Q: The target is a peptidase C39 domain-containing protein: MPKPSIIPLEHHQQEHSASCLAACAVMVWSHLGVSVPEAEMRRILKTRPYAGAHPINLLRLSELGYTGWPFEGTEQGLRQRVVEGQPVIVCLWTAVLRHWADRSGADYQHTVVVVGWDDSSVLVHDPVLQYGPIELSWSEFRDTWRYTRQMMAVIEPSE

The starting binder is a nanobody, numbered sequentially along its chain: QVQLVESGGGLVQAGGSLRLSCTASGYTDDIGLMAWYRQAPGKERELVAAILSDDLRIYADSVKGRFTISRDNTKNTVSLQMDSLKPEDTAVYYCNAAPTKSLVSRGDGFWGQGTQVTVSS

The predicted pose of the binder on its target:
Amino acid sequence: MPKPSIIPLEHHQQEHSASCLAACAVMVWSHLGVSVPEAEMRRILKTRPYAGAHPINLLRLSELGYTGWPFEGTEQGLRQRVVEGQPVIVCLWTAVLRHWADRSGADYQHTVVVVGWDDSSVLVHDPVLQYGPIELSWSEFRDTWRYTRQMMAVIEPSE
Amino acid sequence: QVQLVESGGGLVQAGGSLRLSCTASGYTDDIGLMAWYRQAPGKERELVAAILSDDLRIYADSVKGRFTISRDNTKNTVSLQMDSLKPEDTAVYYCNAAPTKSLVSRGDGFWGQGTQVTVSS
Repeated sequence: MPKPSIIPLEHHQQEHSASCLAACAVMVWSHLGVSVPEAEMRRILKTRPYAGAHPINLLRLSELGYTGWPFEGTEQGLRQRVVEGQPVIVCLWTAVLRHWADRSGADYQHTVVVVGWDDSSVLVHDPVLQYGPIELSWSEFRDTWRYTRQMMAVIEPSE
Repeated sequence: QVQLVESGGGLVQAGGSLRLSCTASGYTDDIGLMAWYRQAPGKERELVAAILSDDLRIYADSVKGRFTISRDNTKNTVSLQMDSLKPEDTAVYYCNAAPTKSLVSRGDGFWGQGTQVTVSS
């Protein structure tokens, strides 16, 4: 499978410690041509202080003509969707991520958006950061993704 | 931790009906969202229906008008009434429950083992 082009996604830093899903949804929706403030996305997804929002709340986008749902993915399925130009929201375990080492000492479930990959690395927008995308090695990515049972989600227009 | 038990699958002729049930145990006070997904061989798991914390009901286009999701809070049970079944509905059906606070604790699954639905032509 050839290396995909990097999906052009405008980076958005999460506004609150628990708003990573809302930030990811803002970035993906912007890629689909829809611009909303993160505060509006937090309201749509029922984002709570400290607890955030479970990715199943992406289903609430159906009221606005979009759909998204979390599912247990595969590395092949992830690679293929990125090849097709589809950004993929994944849930990661932050304890083993190098760029998280200075932010926490505790395990944390967190969402990022995958926008590219090659033989050695996965390219992600991590909303904890001011900028993106960044590279994760496949080793790092696999280690953290397996703890969420390889949870991934996509956002698409409703049929 | 939440444990999910699906039941009600089976073999049925096209045009028939089945009712699936999913009972959540463990952290029932924390469950605000429940959904049914299905996975046919060679396909990714897809959403079928969801009932969210504010009682919003969502259906995949392929099942609208034929399937009905409902919740019984006294039994912590979500059900999927499946009418006018088609061979295309053949799949393993999985219940998913979303705690209001946490998505996943380490190693805990969001999914049960599933229940097989087979629709013969």

A: All structures and binding effects here are inferred by computation, not observed.

Q: Do L56Y and V104Y strengthen the binder's hold on the target?

A: No, predicted binding gets weaker, so the starting design remains the parent. There, binder L56 in CDR2 grazes target E63, and V104 in CDR3 rests against target Q109. The double-tyrosine design cannot be placed reliably, so contacts cannot explain the loss.

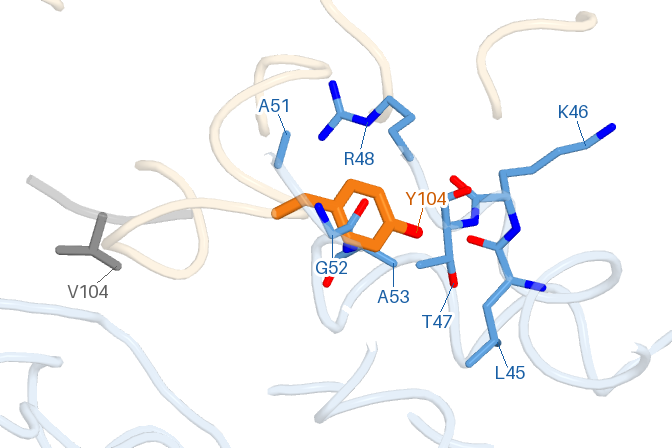
V104Y laid onto the parent's pose near target K46, R48 and A51, with the old side chain gray, the new one orange and target residues blue. Only one of the repeated predictions is pictured each time, with dashes for its possible hydrogen bonds; some don't hold up in repeat predictions, and the text doesn't count them.

Q: Is binding preserved with S53G, R106L and F110N?

A: Yes, it is predicted to be essentially preserved, and the parent stays. Binder R106 lies against target W93 and forms a salt bridge with target D107. In a different pose, L106 meets target L59 and W69, perhaps replacing the charge pair with hydrophobic contact. Binder position 53 loses a faint touch on target R60, and 110 has no lasting contact either way.

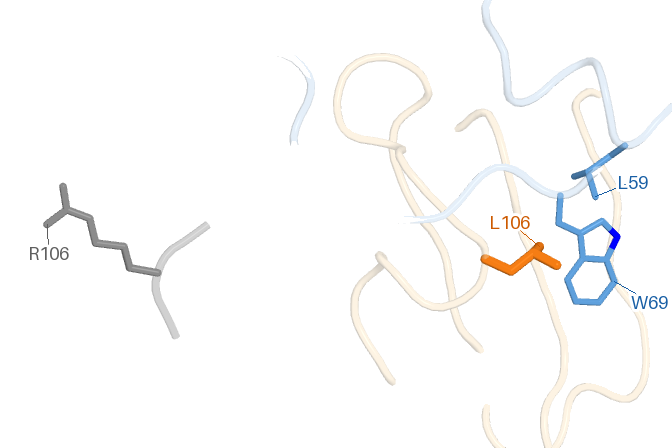
R106L with target L59 and W69, the old binder laid onto the new pose.

Q: Judge the design with L52G and S102A: does binding drop?

A: No, predicted binding climbs, and this becomes the parent. Glycine gives up binder L52's contact with target R60, while neither residue at 102 engages steadily. Elsewhere, binder N96 gains target I56 and binder F110 gains target H54. The benefit may be indirect, and neither edit can take sole credit.

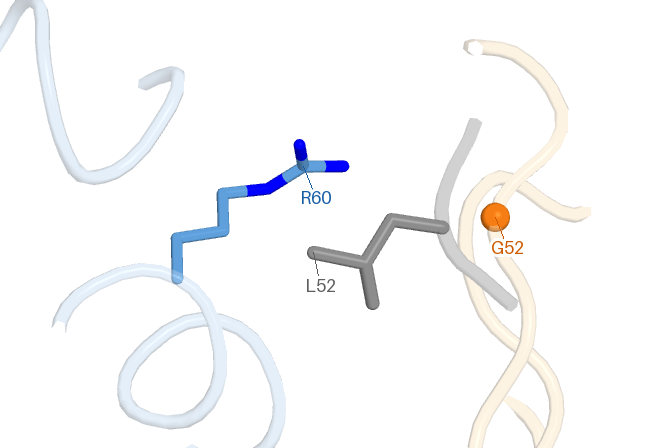
L52G beside target R60.

Q: I'm thinking about L56I and A98S. Worth it?

A: Probably not; binding is predicted to fall sharply. In the parent, binder L56 lies against target R60 and E63, and binder A98 against target H54 and I56. The new design has no dependable pose, leaving the cause unclear.

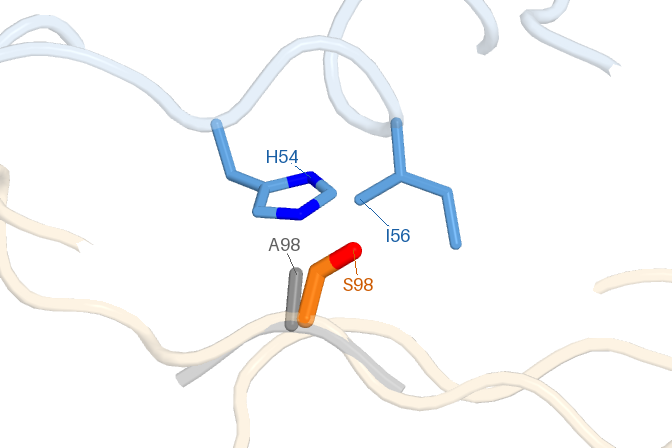
A98S laid onto the parent's pose beside target H54 and I56.

Q: Estimate whether L33A, G52L and A98S improve, impair or maintain binding.

A: They likely improve it greatly, and all carry forward. Binder A33 in CDR1 still meets target I56, S98 keeps target H54 and I56, and the restored L52 regains target R60.

The pose shifts: binder P99 meets target H54, while binder K101 touches target A51 and binder A102 forms a backbone hydrogen bond with it. Binder N96 and F110 lose their contacts, and R45 loses a salt bridge to target E72. Better seating of CDR3 may outweigh those losses.

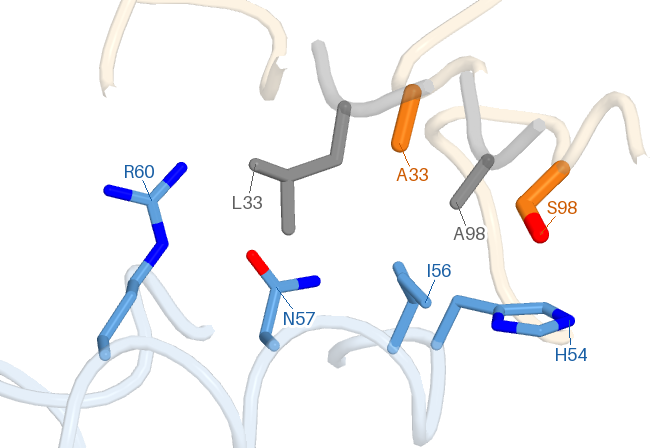
A98S and L33A with target H54, I56, N57 and R60.

Q: Do I58V and K101L strengthen binding?

A: Yes, the modelled hold strengthens, making this the parent. Binder V58 keeps target L59 and adds S62, while binder L101 keeps target A51 and adds R48. Binder T100 trades its contact with target R48 for a backbone hydrogen bond to target H54. Leucine may suit the arginine's hydrocarbon stem better than a like-charged lysine does, though the edits are not separated.

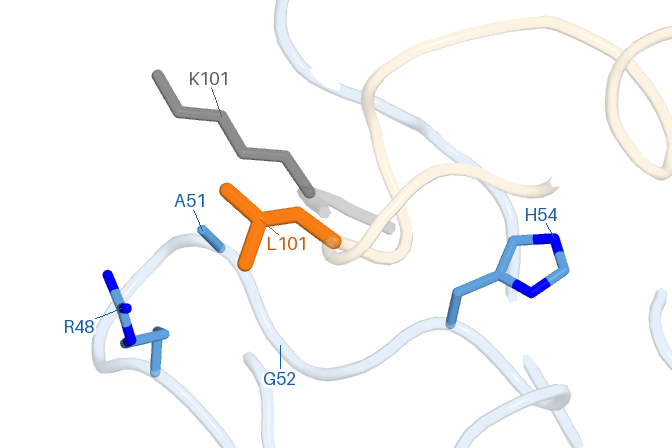
K101L with target R48, A51, G52 and H54.

Q: Is binding preserved with L56F and L101F?

A: No, it is predicted to be reduced. The rings keep the leucines' target partners: R60 and E63 for position 56, R48 and A51 for 101. Binder R106 gains target Y147, but L52 loses target L59 and T100 loses its bond to target H54. The added bulk may disturb the neighboring fit.

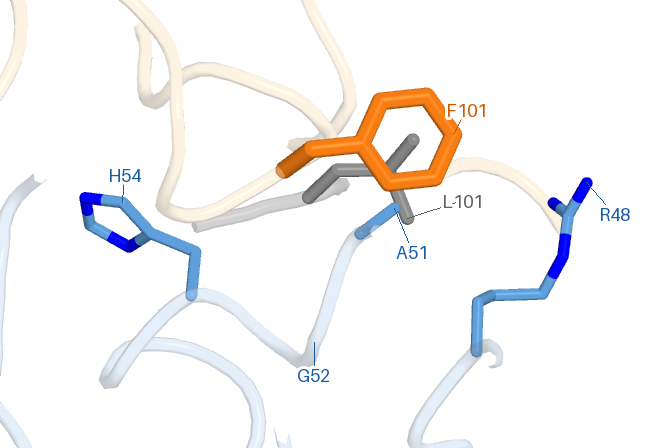
L101F with target R48, A51, G52 and H54.

Q: Judge L56M with P99K: does binding drop?

A: Yes, computed binding drops. Binder M56 retains target R60 and E63, but K99 only brushes target H54, where proline sits snugly. Binder T100 loses its backbone bonds to target H54 and N57, and V58 loses target S62. Proline's rigidity may help hold CDR3 in register, although methionine could share the blame.

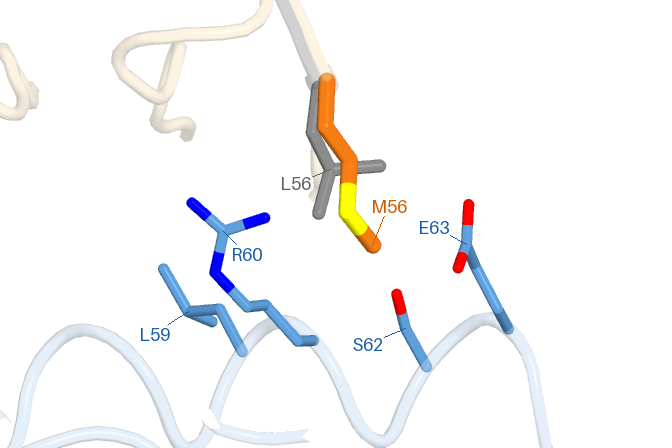
L56M with target L59, R60, S62 and E63.

Q: How about L56F with A102Y? Worth it?

A: Probably not; a large fall is predicted. Binder F56 keeps target R60 and E63. Binder Y102 reaches target A53, H54, P55 and Q109, hydrogen bonding to the last. However, the backbone bonds from binder 102 to target A51 and binder T100 to target H54 disappear, suggesting that the ring fits at the expense of backbone pairing.

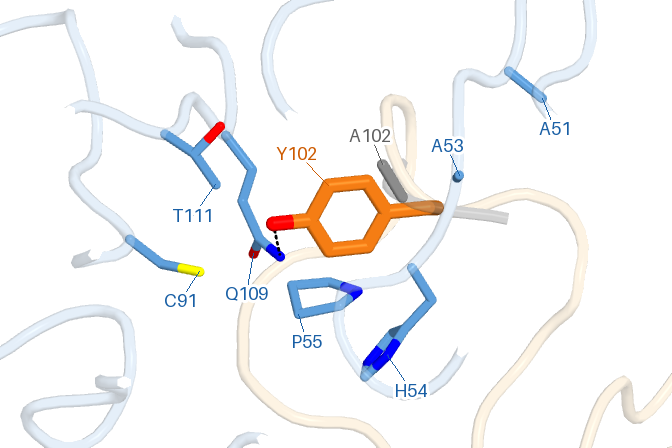
A102Y with target A51, A53, H54, P55 and Q109.

Q: Estimate whether D54Q and L56H improve, impair or maintain binding.

A: They likely impair it severely. In the parent, binder D54 forms a salt bridge with target R60, and L56 leans on target R60 and E63. Neutral glutamine cannot supply that charge pair, which may matter, but no trustworthy pose emerges to show it.

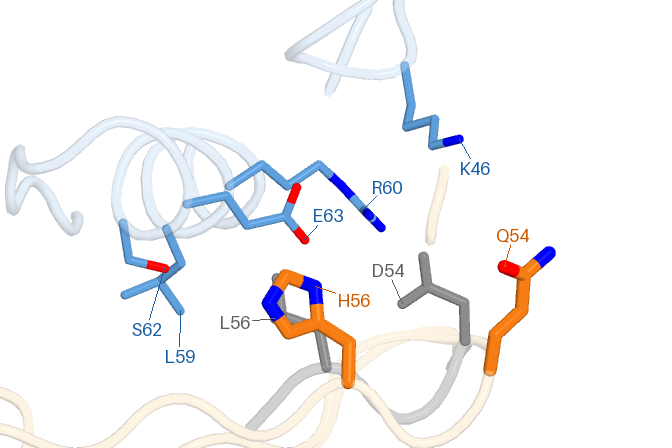
L56H and D54Q near target L59, R60 and E63.

Q: Do V58A, T100I and L101Q tighten the binder's hold?

A: No, predicted binding gets much weaker. Binder A58 keeps target L59 but loses S62, and binder Q101 keeps target A51 but loses R48. Binder I100 merely skims target R48 and H54, without threonine's backbone bonds to target H54 and N57. Contact thins at every edited site, so none can be singled out.

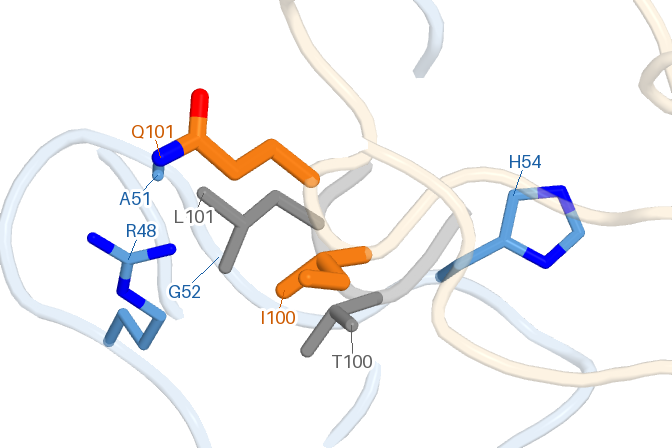
L101Q and T100I with target R48, A51, G52 and H54.

Q: Is binding preserved with G32I, L56I and T100N?

A: No, a reduction is expected. Binder I32 reaches target I56, which glycine does not, but the binder's own I56 loses target R60 and keeps only E63. Binder N100 touches target R48 in place of the backbone bonds to H54 and N57, and binder L101 leaves target R48 and A51. The CDR1 gain apparently cannot compensate.

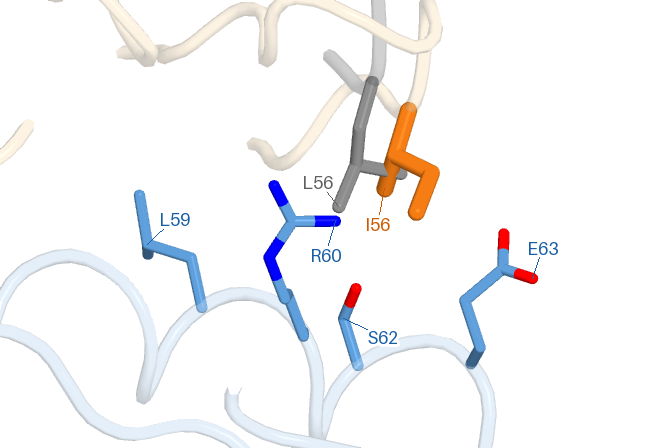
L56I with target L59, R60, S62 and E63.

Q: Judge L52A with D54E: does binding drop?

A: Yes, it drops steeply in the prediction. Binder A52 hardly reaches target L59 and R60, both covered by leucine. Binder E54 keeps the negative charge yet loses the salt bridge to target R60, suggesting that geometry matters alongside charge. Binder R45 pairs with target E72 but also nears the like-charged target R149.

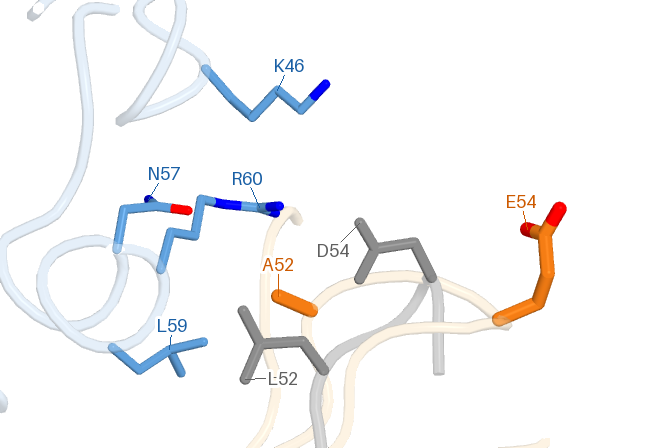
L52A and D54E near target N57, L59 and R60.

Q: I'm considering S98P, L101I and L103R. Worth it?

A: Not for binding; little change is expected, and the parent stays. Binder P98 adds target H54 to I56, while binder I101 loses target R48 and only grazes A51. Binder 103 moves from target A106 to A18, A51 and Y108, hydrogen bonding to target Y108 and the Y50 backbone. These gains may offset the losses, which include binder T100's bond to target H54.

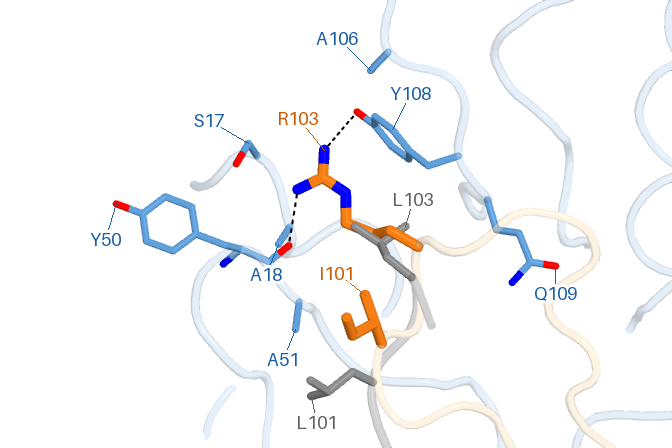
L103R and L101I with target A18, Y50, A51, A106 and Y108.

Q: Estimate whether S98Y, L103K and G107T improve, impair or maintain binding.

A: They likely impair it. Binder Y98 adds target H54, and T107 keeps glycine's backbone bond to target Q109. Binder K103 leaves target A106 for A18, A51 and Y108, bonding to the target backbone at S17 and A51. But binder T100 loses its bonds to target H54 and N57, and L101 loses target R48, which may cost more than the additions bring.

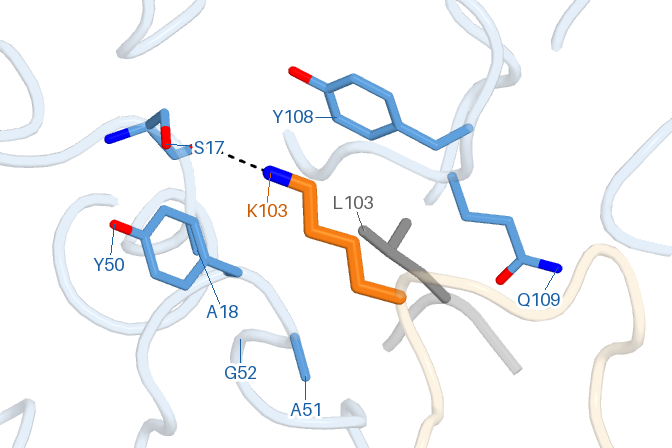
L103K with target S17, A18, A51 and Y108.

Q: Which design comes out best overall?

A: The one carrying L33A, I58V, A98S, K101L and S102A has a confidently modelled interface and is predicted to bind far better than the start: QVQLVESGGGLVQAGGSLRLSCTASGYTDDIGAMAWYRQAPGKERELVAAILSDDLRVYADSVKGRFTISRDNTKNTVSLQMDSLKPEDTAVYYCNASPTLALVSRGDGFWGQGTQVTVSS

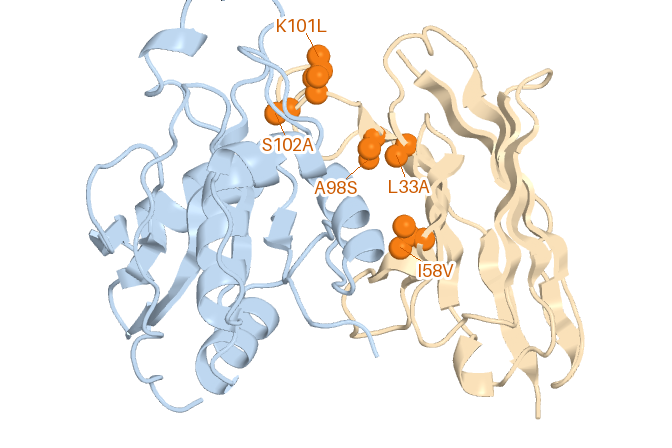
The whole final complex, with the target pale blue, the binder pale orange and side chains that differ from the start as orange spheres.

Q: What does this target want from a binder?

A: The predictions favor a CDR3 whose backbone bonds to the target: binder T100 to target H54 and N57, A102 to target A51, and G107 to target Q109. That goes with proline at binder 99, a small residue at 102, and leucine at 101 against target R48. Small side chains at binder 33 and 98 suffice against target I56.

In CDR2, they favor aspartate at 54 and leucines at 52 and 56 around target R60, with valine at 58 on target L59 and S62. In the framework, E44 pairs with target R81, Y37 bonds to the backbone of target P70, and L47 covers target W69.

They disfavor aromatic residues at binder 101 or 102 and replacements of binder D54, L56 or T100, though these edits always come with others, so individual blame is uncertain. Extra side-chain contacts bring no predicted gain here when CDR3's backbone bonds are lost.